Edits to an antibody Fv against microsporidian Sm protein F

The target is Sm protein F from Microsporidia: MDQISERENPKQFLANRIGKDVKVVLKWGIEYEGILGLVDKYFNIYLKNATEIVGSETTGMVGDILIRCNNIKTIQSKSK

The starting Fv, numbered sequentially along each of its chains, VH and VL, is: VH: EVQLQESGTELVKPGASVKISCKASGYNFEDYSMHWVKQRPEQGLEWIGYILPEFDLVKYNEKFKVKATLTADQSSSTAYMQLNSLTSEDSAVYFCKRYDFMLTSDEYWGQGTTLTVSS VL: DIELTQSPSSLSASLGGKVTITCKASQDISKWLGWYQHKPGKGPRLLIHYASKLVPGIPSRFRGSGSGRDYSFSISNLEGGDIATYYCLQNLRGFTFGGGTKLEIK

Predicted structure:
């Protein structure tokens, strides 16, 4: 697998990953994995089929969620 | 009231290009994706691609990557689709559609643009 | 990419009857599937989204169901106005239409 470039600007990075699997890490450490459904102009994130991960353990399927930009620490591509 | 007004019916010769417009009103144009759909009686509906006007980002169905070019002009709230190197297989009705990724029951369609490529 | 296999390609039924159309996805699409009605001279009309949720204003005689890869759509109490071509569409990963089902009412 080739390494994904991390030098895209934030808008480009997110827009290019709509419809793809991503991991969203919140500032307090909770993580969500899901399919990136939308990024709005305020960088709020809509995930489809999201699962919640706490302390490296999957805690449950949460479905569709909207994650406010100010709560996000990092967003990562998820390897297939 | 959300409205999508497409350009009028086109009759063109093979090998030419055409640019179809979809003027949006009644909402903030940059907040929603604009999709394009091809309709032919025997092939049914085919998704061509969409544009996200805020990002000027386009996603294509692989089948249409060479045939179609999607653009948008935020100042005029208008989406465009250019079709190149026209053949009789491009004769179809082309719809624009506003799509809401957050509320997927919420769709608005243009009236359709009929393109006829005569040999 | 996700493919949708829609069956049957055409069918004929009587007024007041019931029809069922199926849509099978090439992979799990987790209910991210809609059903459209398309009549000649008009734009497509979304009837059902998220596999089974009825769009506001659509009569409850239209129904959808399914999960995973396998989805069904039915129309009960068929009316002449139901003559149309029906399409499934997946919207989990990109967008893909099924091949369509032409409904005739005899």
């Amino acid at each position: 697998m080739d390494q994904i470039s991390e030098r895209e600007n934030p808008k480009q990075f997110l827009a290019n990953r709509i419809g793809k699997d991503v991991k969203v890490v919140l500032k307090w450490g909770i993580e969500y994995e899901g399919i990136l459904g939308l990024v709005d102009k305020y960088f709020n994130i809509y995930l489809k089929n999201a699962t919640e991960i706490v302390g490296s353990e999957t805690t449950g399927m949460v479905g569709d969620i909207l994650i406010r930009c100010n709560n996000i620490k990092t967003i990562q591509s998820k390897s297939k | 009231e959300v409205q999508l007004q497409e350009s009028g019916t086109e009759l063109v010769k093979p090998g030419a290009s055409v640019k179809i417009s979809c003027k949006a009103s009644g909402y903030n144009f940059e907040d929603y994706s604009m999709h394009w759909v091809k309709q032919r009686p025997e092939q049914g509906l085919e998704w061509i691609g969409y544009i996200l006007p805020e990002f000027d980002l386009v996603k294509y169905n692989e089948k249409f990557k060479v045939k179609a070019t999607l653009t948008a002009d935020q100042s005029s709230s208008t989406a465009y689709m250019q079709l190149n190197s026209l053949t009789s297989e491009d004769s179809a009705v082309y719809f624009c559609k506003r799509y809401d990724f957050m509320l997927t029951s919420d769709e608005y369609w243009g009236q359709g643009t009929t393109l006829t490529v005569s040999s | 990419d996700i493919e949708l296999t829609q069956s049957p390609s055409s069918l004929s039924a009587s007024l007041g009857g019931k029809v069922t159309i199926t849509c099978k996805a090439s992979q799990d699409i987790s209910k991210w599937l809609g059903w459209y009605q398309h009549k000649p001279g008009k734009g497509p009309r979304l009837l059902i989204h998220y596999a089974s949720k009825l769009v506001p204003g659509i009569p409850s005689r239209f129904r959808g169901s399914g999960s995973g890869r396998d989805y069904s759509f039915s129309i009960s109490n068929l009316e002449g106005g139901d003559i149309a071509t029906y399409y499934c569409l997946q919207n989990l990963r990109g967008f893909t239409f099924g091949g369509g089902t032409k409904l005739e009412i005899k």

All structures and outcomes here come from computer prediction, not from experiment.

In round 1, VH p.Met102Leu/VL p.Leu92Met is predicted to be damaging. The edits exchange similar hydrophobic side chains in CDR-H3 and CDR-L3. Neither the starting design nor the variant is placed reliably on the target, so contacts cannot explain the result.

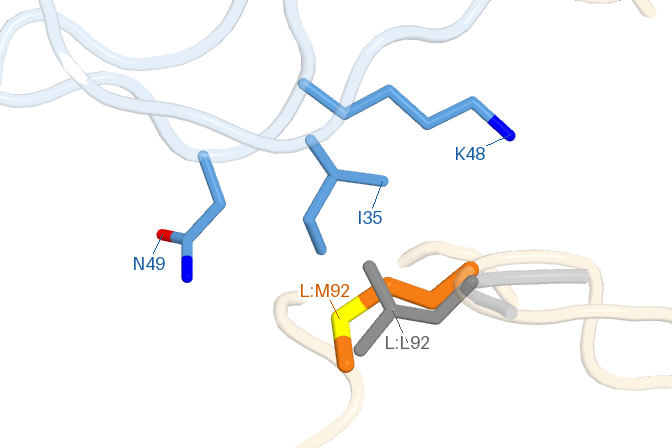
VL p.Leu92Met with target Ile35, Lys48 and Asn49; close-ups show the old side chain in gray, the new in orange and target residues in blue. These views use one predicted model apiece and draw its polar contacts as dashes; the description keeps to bonds found in a majority of the models.

Round 2 tests VH p.Glu30Gln/VH p.Met102Phe/VL p.Ser30Asp, which is predicted to be damaging. CDR-H1 loses a negative charge, CDR-L1 gains one and CDR-H3 acquires a ring, but the docking remains uncertain.

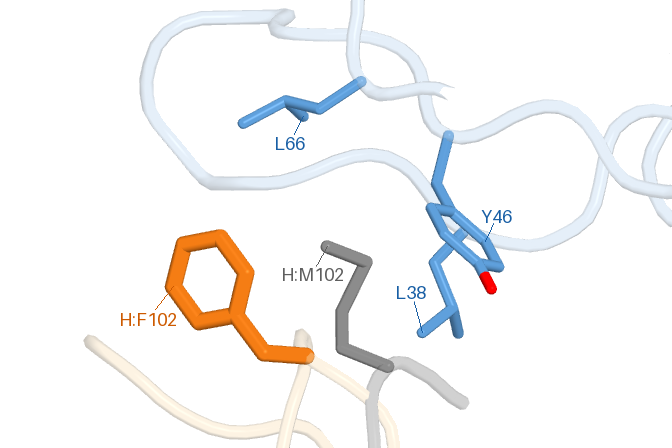
VH p.Met102Phe with target Leu38, Tyr46 and Leu66.

For VH p.Leu57Tyr/VL p.Ser30Glu, in round 3, the predicted effect is damaging. A bulky aromatic in CDR-H2 and an acid in CDR-L1 produce no dependable interface to interpret.

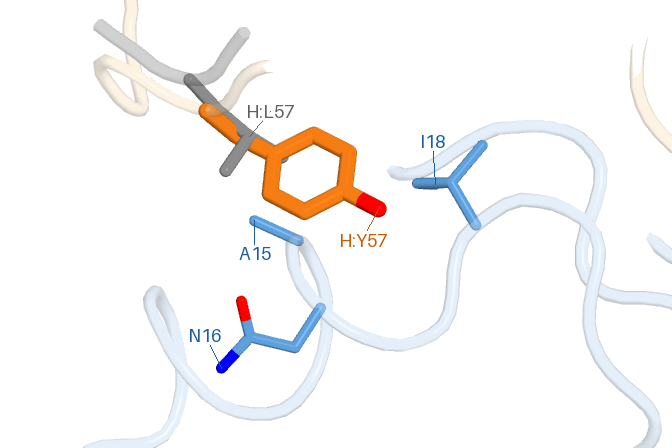
VH p.Leu57Tyr with target Ala15, Asn16 and Ile18.

Round 4, VH p.Leu57Ile/VL p.Leu92Val, is also predicted to be damaging. Both leucines become beta-branched residues, still hydrophobic but less flexible, and the binding mode stays unresolved.

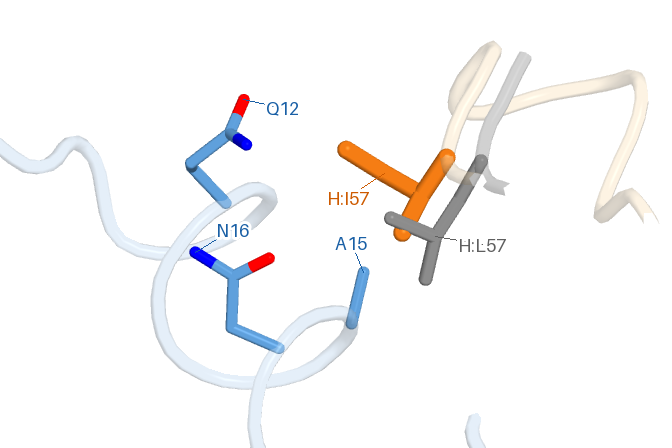
VH p.Leu57Ile with target Gln12, Ala15 and Asn16.

In round 5, VH p.Tyr50Trp/VH p.Phe55Val/VL p.Arg93Ala is predicted to be damaging. One CDR-H2 ring grows, another disappears, and CDR-L3 loses a positive charge. Without a trustworthy complex, the cause is unknown.

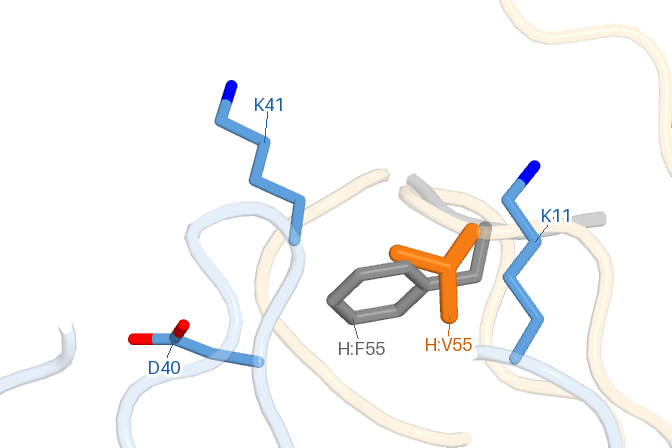
VH p.Phe55Val with target Lys11, Asp40 and Lys41, the old binder laid onto the new pose.

Round 6 combines VH p.Phe55Leu/VH p.Met102Leu, predicted to be tolerated with no clear change. Both sites stay hydrophobic, though tolerance says little while the placement is in doubt. The starting design is retained.

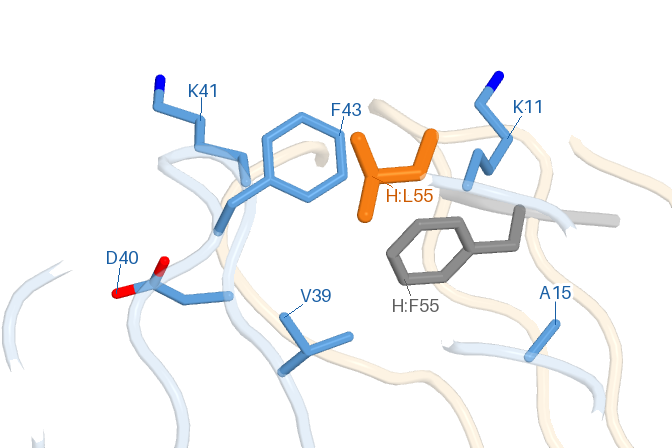
VH p.Phe55Leu with target Lys11, Val39, Asp40 and Phe43.

The prediction for round 7, VH p.Phe55Ser/VL p.Leu92Phe, is damaging. A small hydroxyl side chain replaces the CDR-H2 ring while CDR-L3 gains a ring, again without a settled orientation.

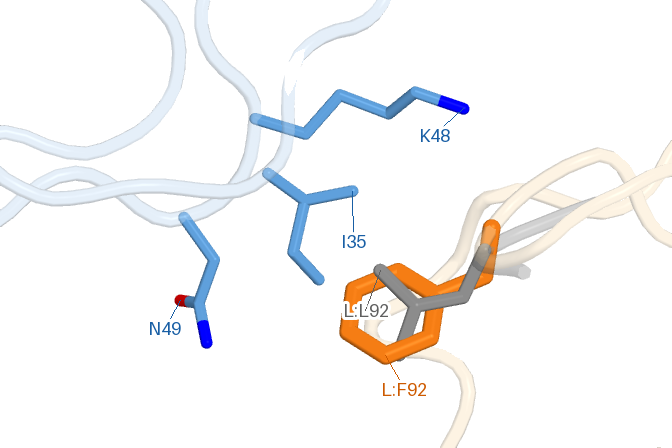
VL p.Leu92Phe with target Ile35, Lys48 and Asn49.

In round 8, VL p.Trp32Tyr/VL p.Arg93Asn is predicted to be damaging. CDR-L1 receives a smaller aromatic and CDR-L3 a neutral amide, and no reliable contacts emerge.

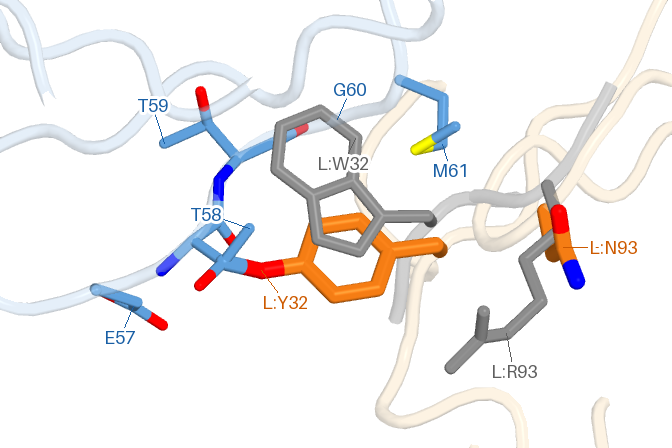
VL p.Trp32Tyr/VL p.Arg93Asn with target Glu57 to Met61, the old binder laid onto the new pose.

Round 9 brings VH p.Leu57Val/VL p.Trp32Tyr/VL p.Asn91Asp, predicted to be strongly advantageous. A well-defined complex appears where there was none. VH Val57 rests against target Ala15, in a helix. VL Tyr32 lies against target Lys48, Asn49 and Asp64, hydrogen bonding to Asp64 and the Asn49 backbone, while the backbone of VL Asp91, in CDR-L3, hydrogen bonds to target Lys48. Tyrosine plausibly suits this polar patch because it offers both a flat face and a hydroxyl. It did not produce this interface in round 8, however, so the credit belongs to the combination. All three edits are carried forward in the best design so far.

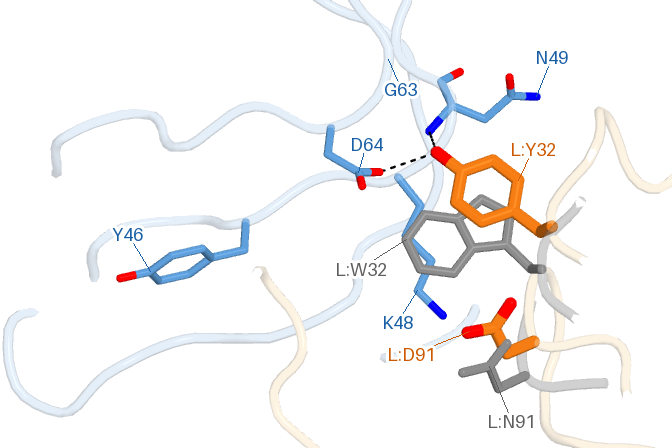
VL p.Trp32Tyr/VL p.Asn91Asp with target Tyr46, Lys48, Asn49 and Asp64.

In round 10, VL p.Ser30Asp/VL p.Tyr32Ile is predicted to be severely damaging. VL Ser30 had hydrogen bonded to target Asn49, beside the contacts of VL Tyr32, and the variant no longer docks convincingly. Isoleucine has neither ring nor hydroxyl, and aspartate cannot donate a hydrogen bond as serine can, so either edit could be responsible.

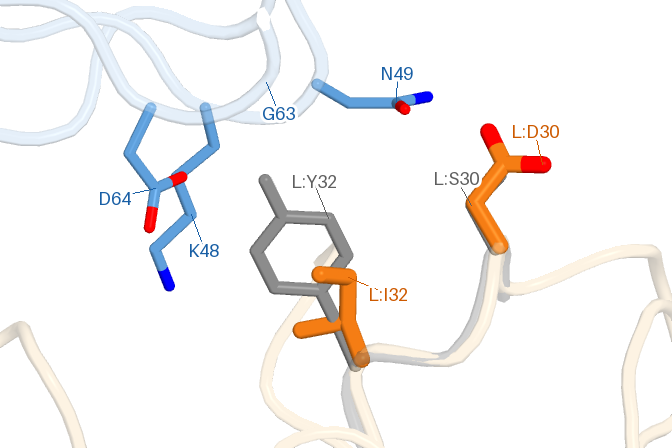
VL p.Ser30Asp/VL p.Tyr32Ile with target Lys48, Asn49 and Asp64, the variant laid onto the earlier design's pose.

Round 11, VH p.Phe55Trp/VL p.Arg93Ile, is predicted to be damaging. VH Phe55 contacts target Lys11, Val39 and Asp40; tryptophan gives up Asp40 but reaches Leu14 and Phe43 and hydrogen bonds to the Val39 backbone. VL Ile93 still touches target Ile35 but cannot form the arginine's salt bridge with target Asp21. That lost charge pair may outweigh the broader packing.

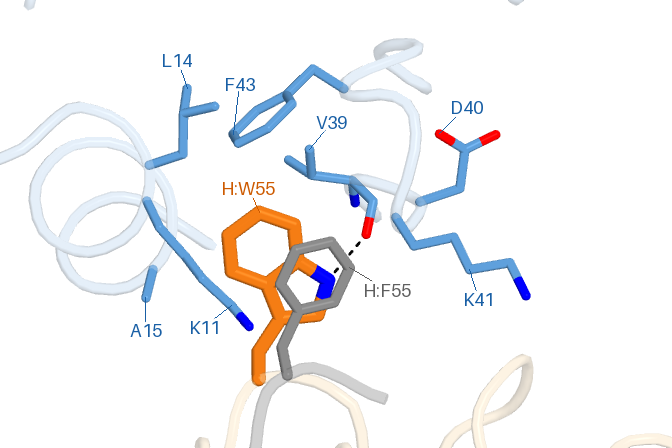
VH p.Phe55Trp with target Lys11, Leu14, Val39 and Phe43.

For VL p.Leu92Phe/VL p.Arg93Lys, round 12 gives a damaging prediction. VL Phe92 keeps the leucine's contacts with target Ile35 and Asn49 and adds a backbone hydrogen bond to target Lys48. VL Lys93 preserves both the Asp21 salt bridge and the Ile35 contact. The contacts therefore do not explain the decline.

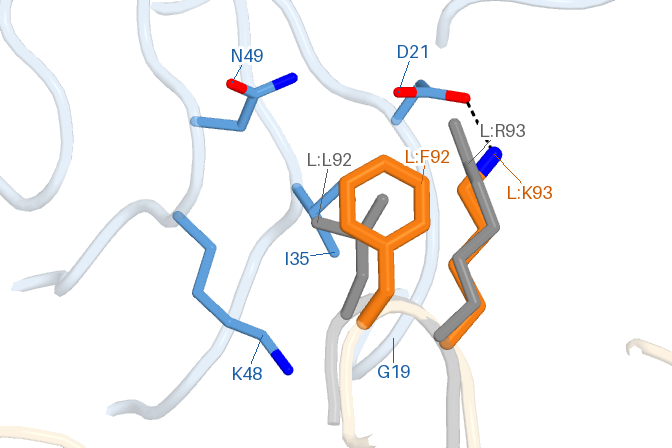
VL p.Leu92Phe/VL p.Arg93Lys with target Asp21, Ile35, Lys48 and Asn49.

In round 13, VH p.Glu54Tyr/VL p.Leu92Ile is predicted to be tolerated, an essentially neutral change. In CDR-H2, tyrosine leans on target Lys41 as glutamate did, and VL Ile92 meets target Ile35 and Asn49 like its isomer. The glutamate formed no salt bridge, which may be why its charge seems dispensable. Neither edit is kept.

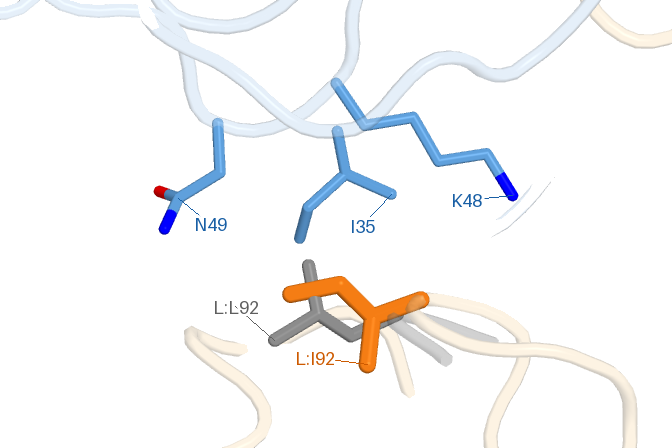
VL p.Leu92Ile with target Ile35, Lys48 and Asn49.

Round 14 tests VH p.Phe55Arg/VH p.Lys59Arg/VL p.Tyr32Phe, predicted to be severely damaging. The defined binding mode is lost. VH Lys59, in CDR-H2, had only grazed target Ala15, Asn16 and Ile18, so the other edits are likelier causes. Arginine at VH 55 puts a positive charge where a ring met target Lys11 and Val39, and phenylalanine at VL 32 lacks tyrosine's hydrogen-bonding hydroxyl. Their effects cannot be separated.

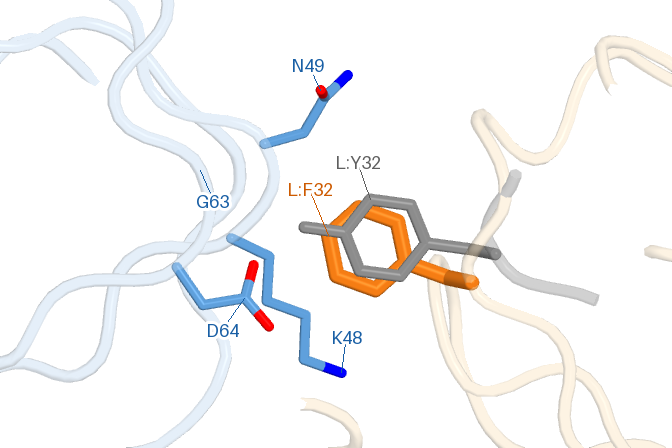
VL p.Tyr32Phe with target Lys48, Asn49 and Asp64.

With VH p.Phe55Trp/VH p.Met102Gln, round 15 is predicted to be tolerated, without a clear gain or loss. VH Trp55 again adds target Leu14, Phe43 and the Val39 backbone hydrogen bond, this time retaining Asp40. VH Gln102 lies against target Tyr46 as methionine did. Tryptophan thus appears acceptable, which points toward the VL arginine edit as the problem in round 11. The best design so far is unchanged.

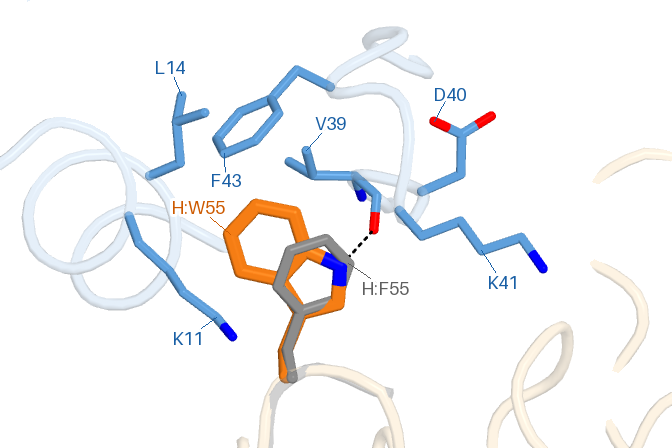
VH p.Phe55Trp with target Lys11, Leu14, Val39, Asp40 and Phe43.

In round 16, VH p.Leu52Ile/VH p.Thr104Ser/VL p.Tyr32Trp is predicted to be damaging. VH 52, in CDR-H2, trades its packing on target Leu38 for a glancing contact with Ile18, and VH 104, in CDR-H3, has no lasting target contact in either form. VL Trp32 still covers target Lys48 and Asp64 but loses Asn49 and the tyrosine's hydrogen bonds. New packing of VH Met102 on target Leu38 and VL Leu92 on target Lys48 apparently fails to compensate.

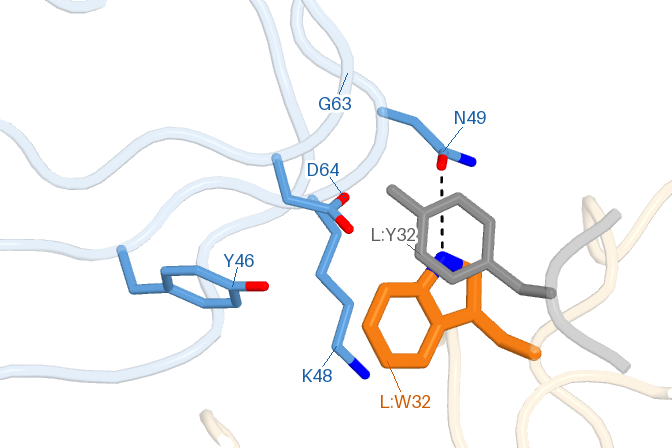
VL p.Tyr32Trp with target Tyr46, Lys48, Asn49 and Asp64.

Round 17, VH p.Glu54Asp/VH p.Met102Phe, is predicted to be advantageous. The shorter acid at VH 54 turns simple contact with target Lys41 into a salt bridge. Where methionine met only target Tyr46, VH Phe102 also spreads over Asp64, Ile65 and Leu66, a largely hydrophobic surface that should suit a ring. Elsewhere, VH Phe55 gains packing on target Phe43 and a backbone hydrogen bond to target Lys11, and VL Asp91 forms a salt bridge with target Lys48. The same phenylalanine was part of a damaging set in round 2, so context seems to matter. Both edits join the best design so far.

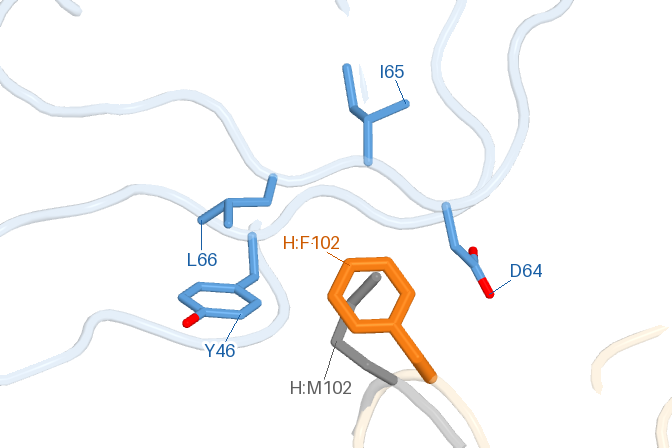
VH p.Met102Phe with target Tyr46, Asp64, Ile65 and Leu66.

For VH p.Leu52Ile/VH p.Leu103Glu, in round 18, the predicted effect is advantageous. Unlike in round 16, VH Ile52 maintains the leucine's packing on target Leu38. VH 103, in CDR-H3, has no persistent target contact before or after. Nearby, VH Asp54 gains a hydrogen bond to the target Lys41 backbone and presses against target Asp40 despite their like charges, while VH Phe55 loses contact with Lys41. A small loop adjustment may help, but these mixed changes do not clearly explain the gain. Both edits are kept.

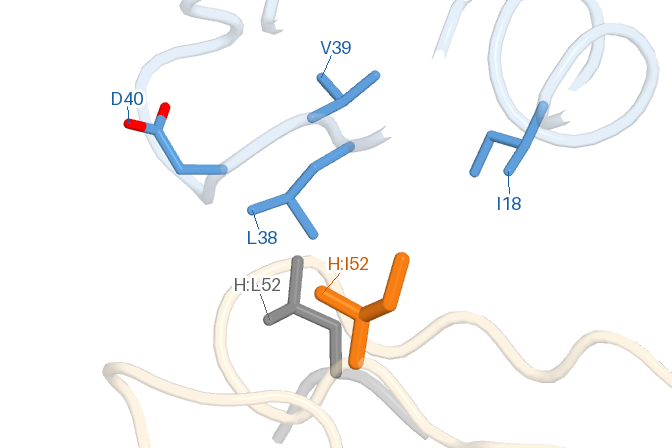
VH p.Leu52Ile with target Ile18, Leu38, Val39 and Asp40.

The round 18 design is the best overall, with a confidently modelled interface and a large predicted advantage over the start. It carries VH p.Leu52Ile/VH p.Glu54Asp/VH p.Leu57Val/VH p.Met102Phe/VH p.Leu103Glu/VL p.Trp32Tyr/VL p.Asn91Asp.

Its sequence is: VH: EVQLQESGTELVKPGASVKISCKASGYNFEDYSMHWVKQRPEQGLEWIGYIIPDFDVVKYNEKFKVKATLTADQSSSTAYMQLNSLTSEDSAVYFCKRYDFFETSDEYWGQGTTLTVSS VL: DIELTQSPSSLSASLGGKVTITCKASQDISKYLGWYQHKPGKGPRLLIHYASKLVPGIPSRFRGSGSGRDYSFSISNLEGGDIATYYCLQDLRGFTFGGGTKLEIK

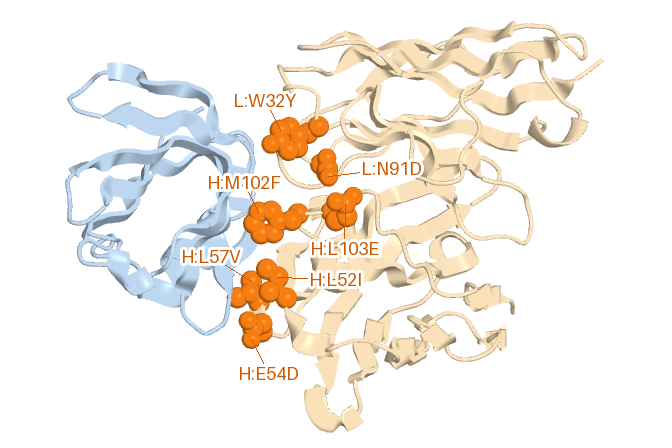
The final complex, with the target pale blue, the binder pale orange and side chains that differ from the start as orange spheres.

Against this target, the predictions favor hydrophobic coverage of its strands, bordered by polar partners. Aromatic VH Phe101 covers target Gly37, Leu38 and Tyr46 to Lys48, and VH Phe102 extends to Ile65 and Leu66. A large hydrophobic residue at VH 55 fits between target Lys11, Leu14, Val39 and Phe43, while aliphatic residues at VH 52, VH 57 and VL 92 meet target Leu38, Ala15 and Ile35 respectively.

For the polar patch at target Lys48, Asn49 and Asp64, the predictions favor tyrosine at VL 32, supported by hydrogen bonds from VL Ser30 and VH Tyr99. They also favor opposite charges: VL Asp91 for target Lys48, VL Arg93 for target Asp21, and VH Glu30 for target Lys41, with VH Asp54 alongside. They argue against replacing VL Tyr32 or Arg93, putting an acid at VL 30, or placing arginine at VH 55, although each of these was tried only together with other edits.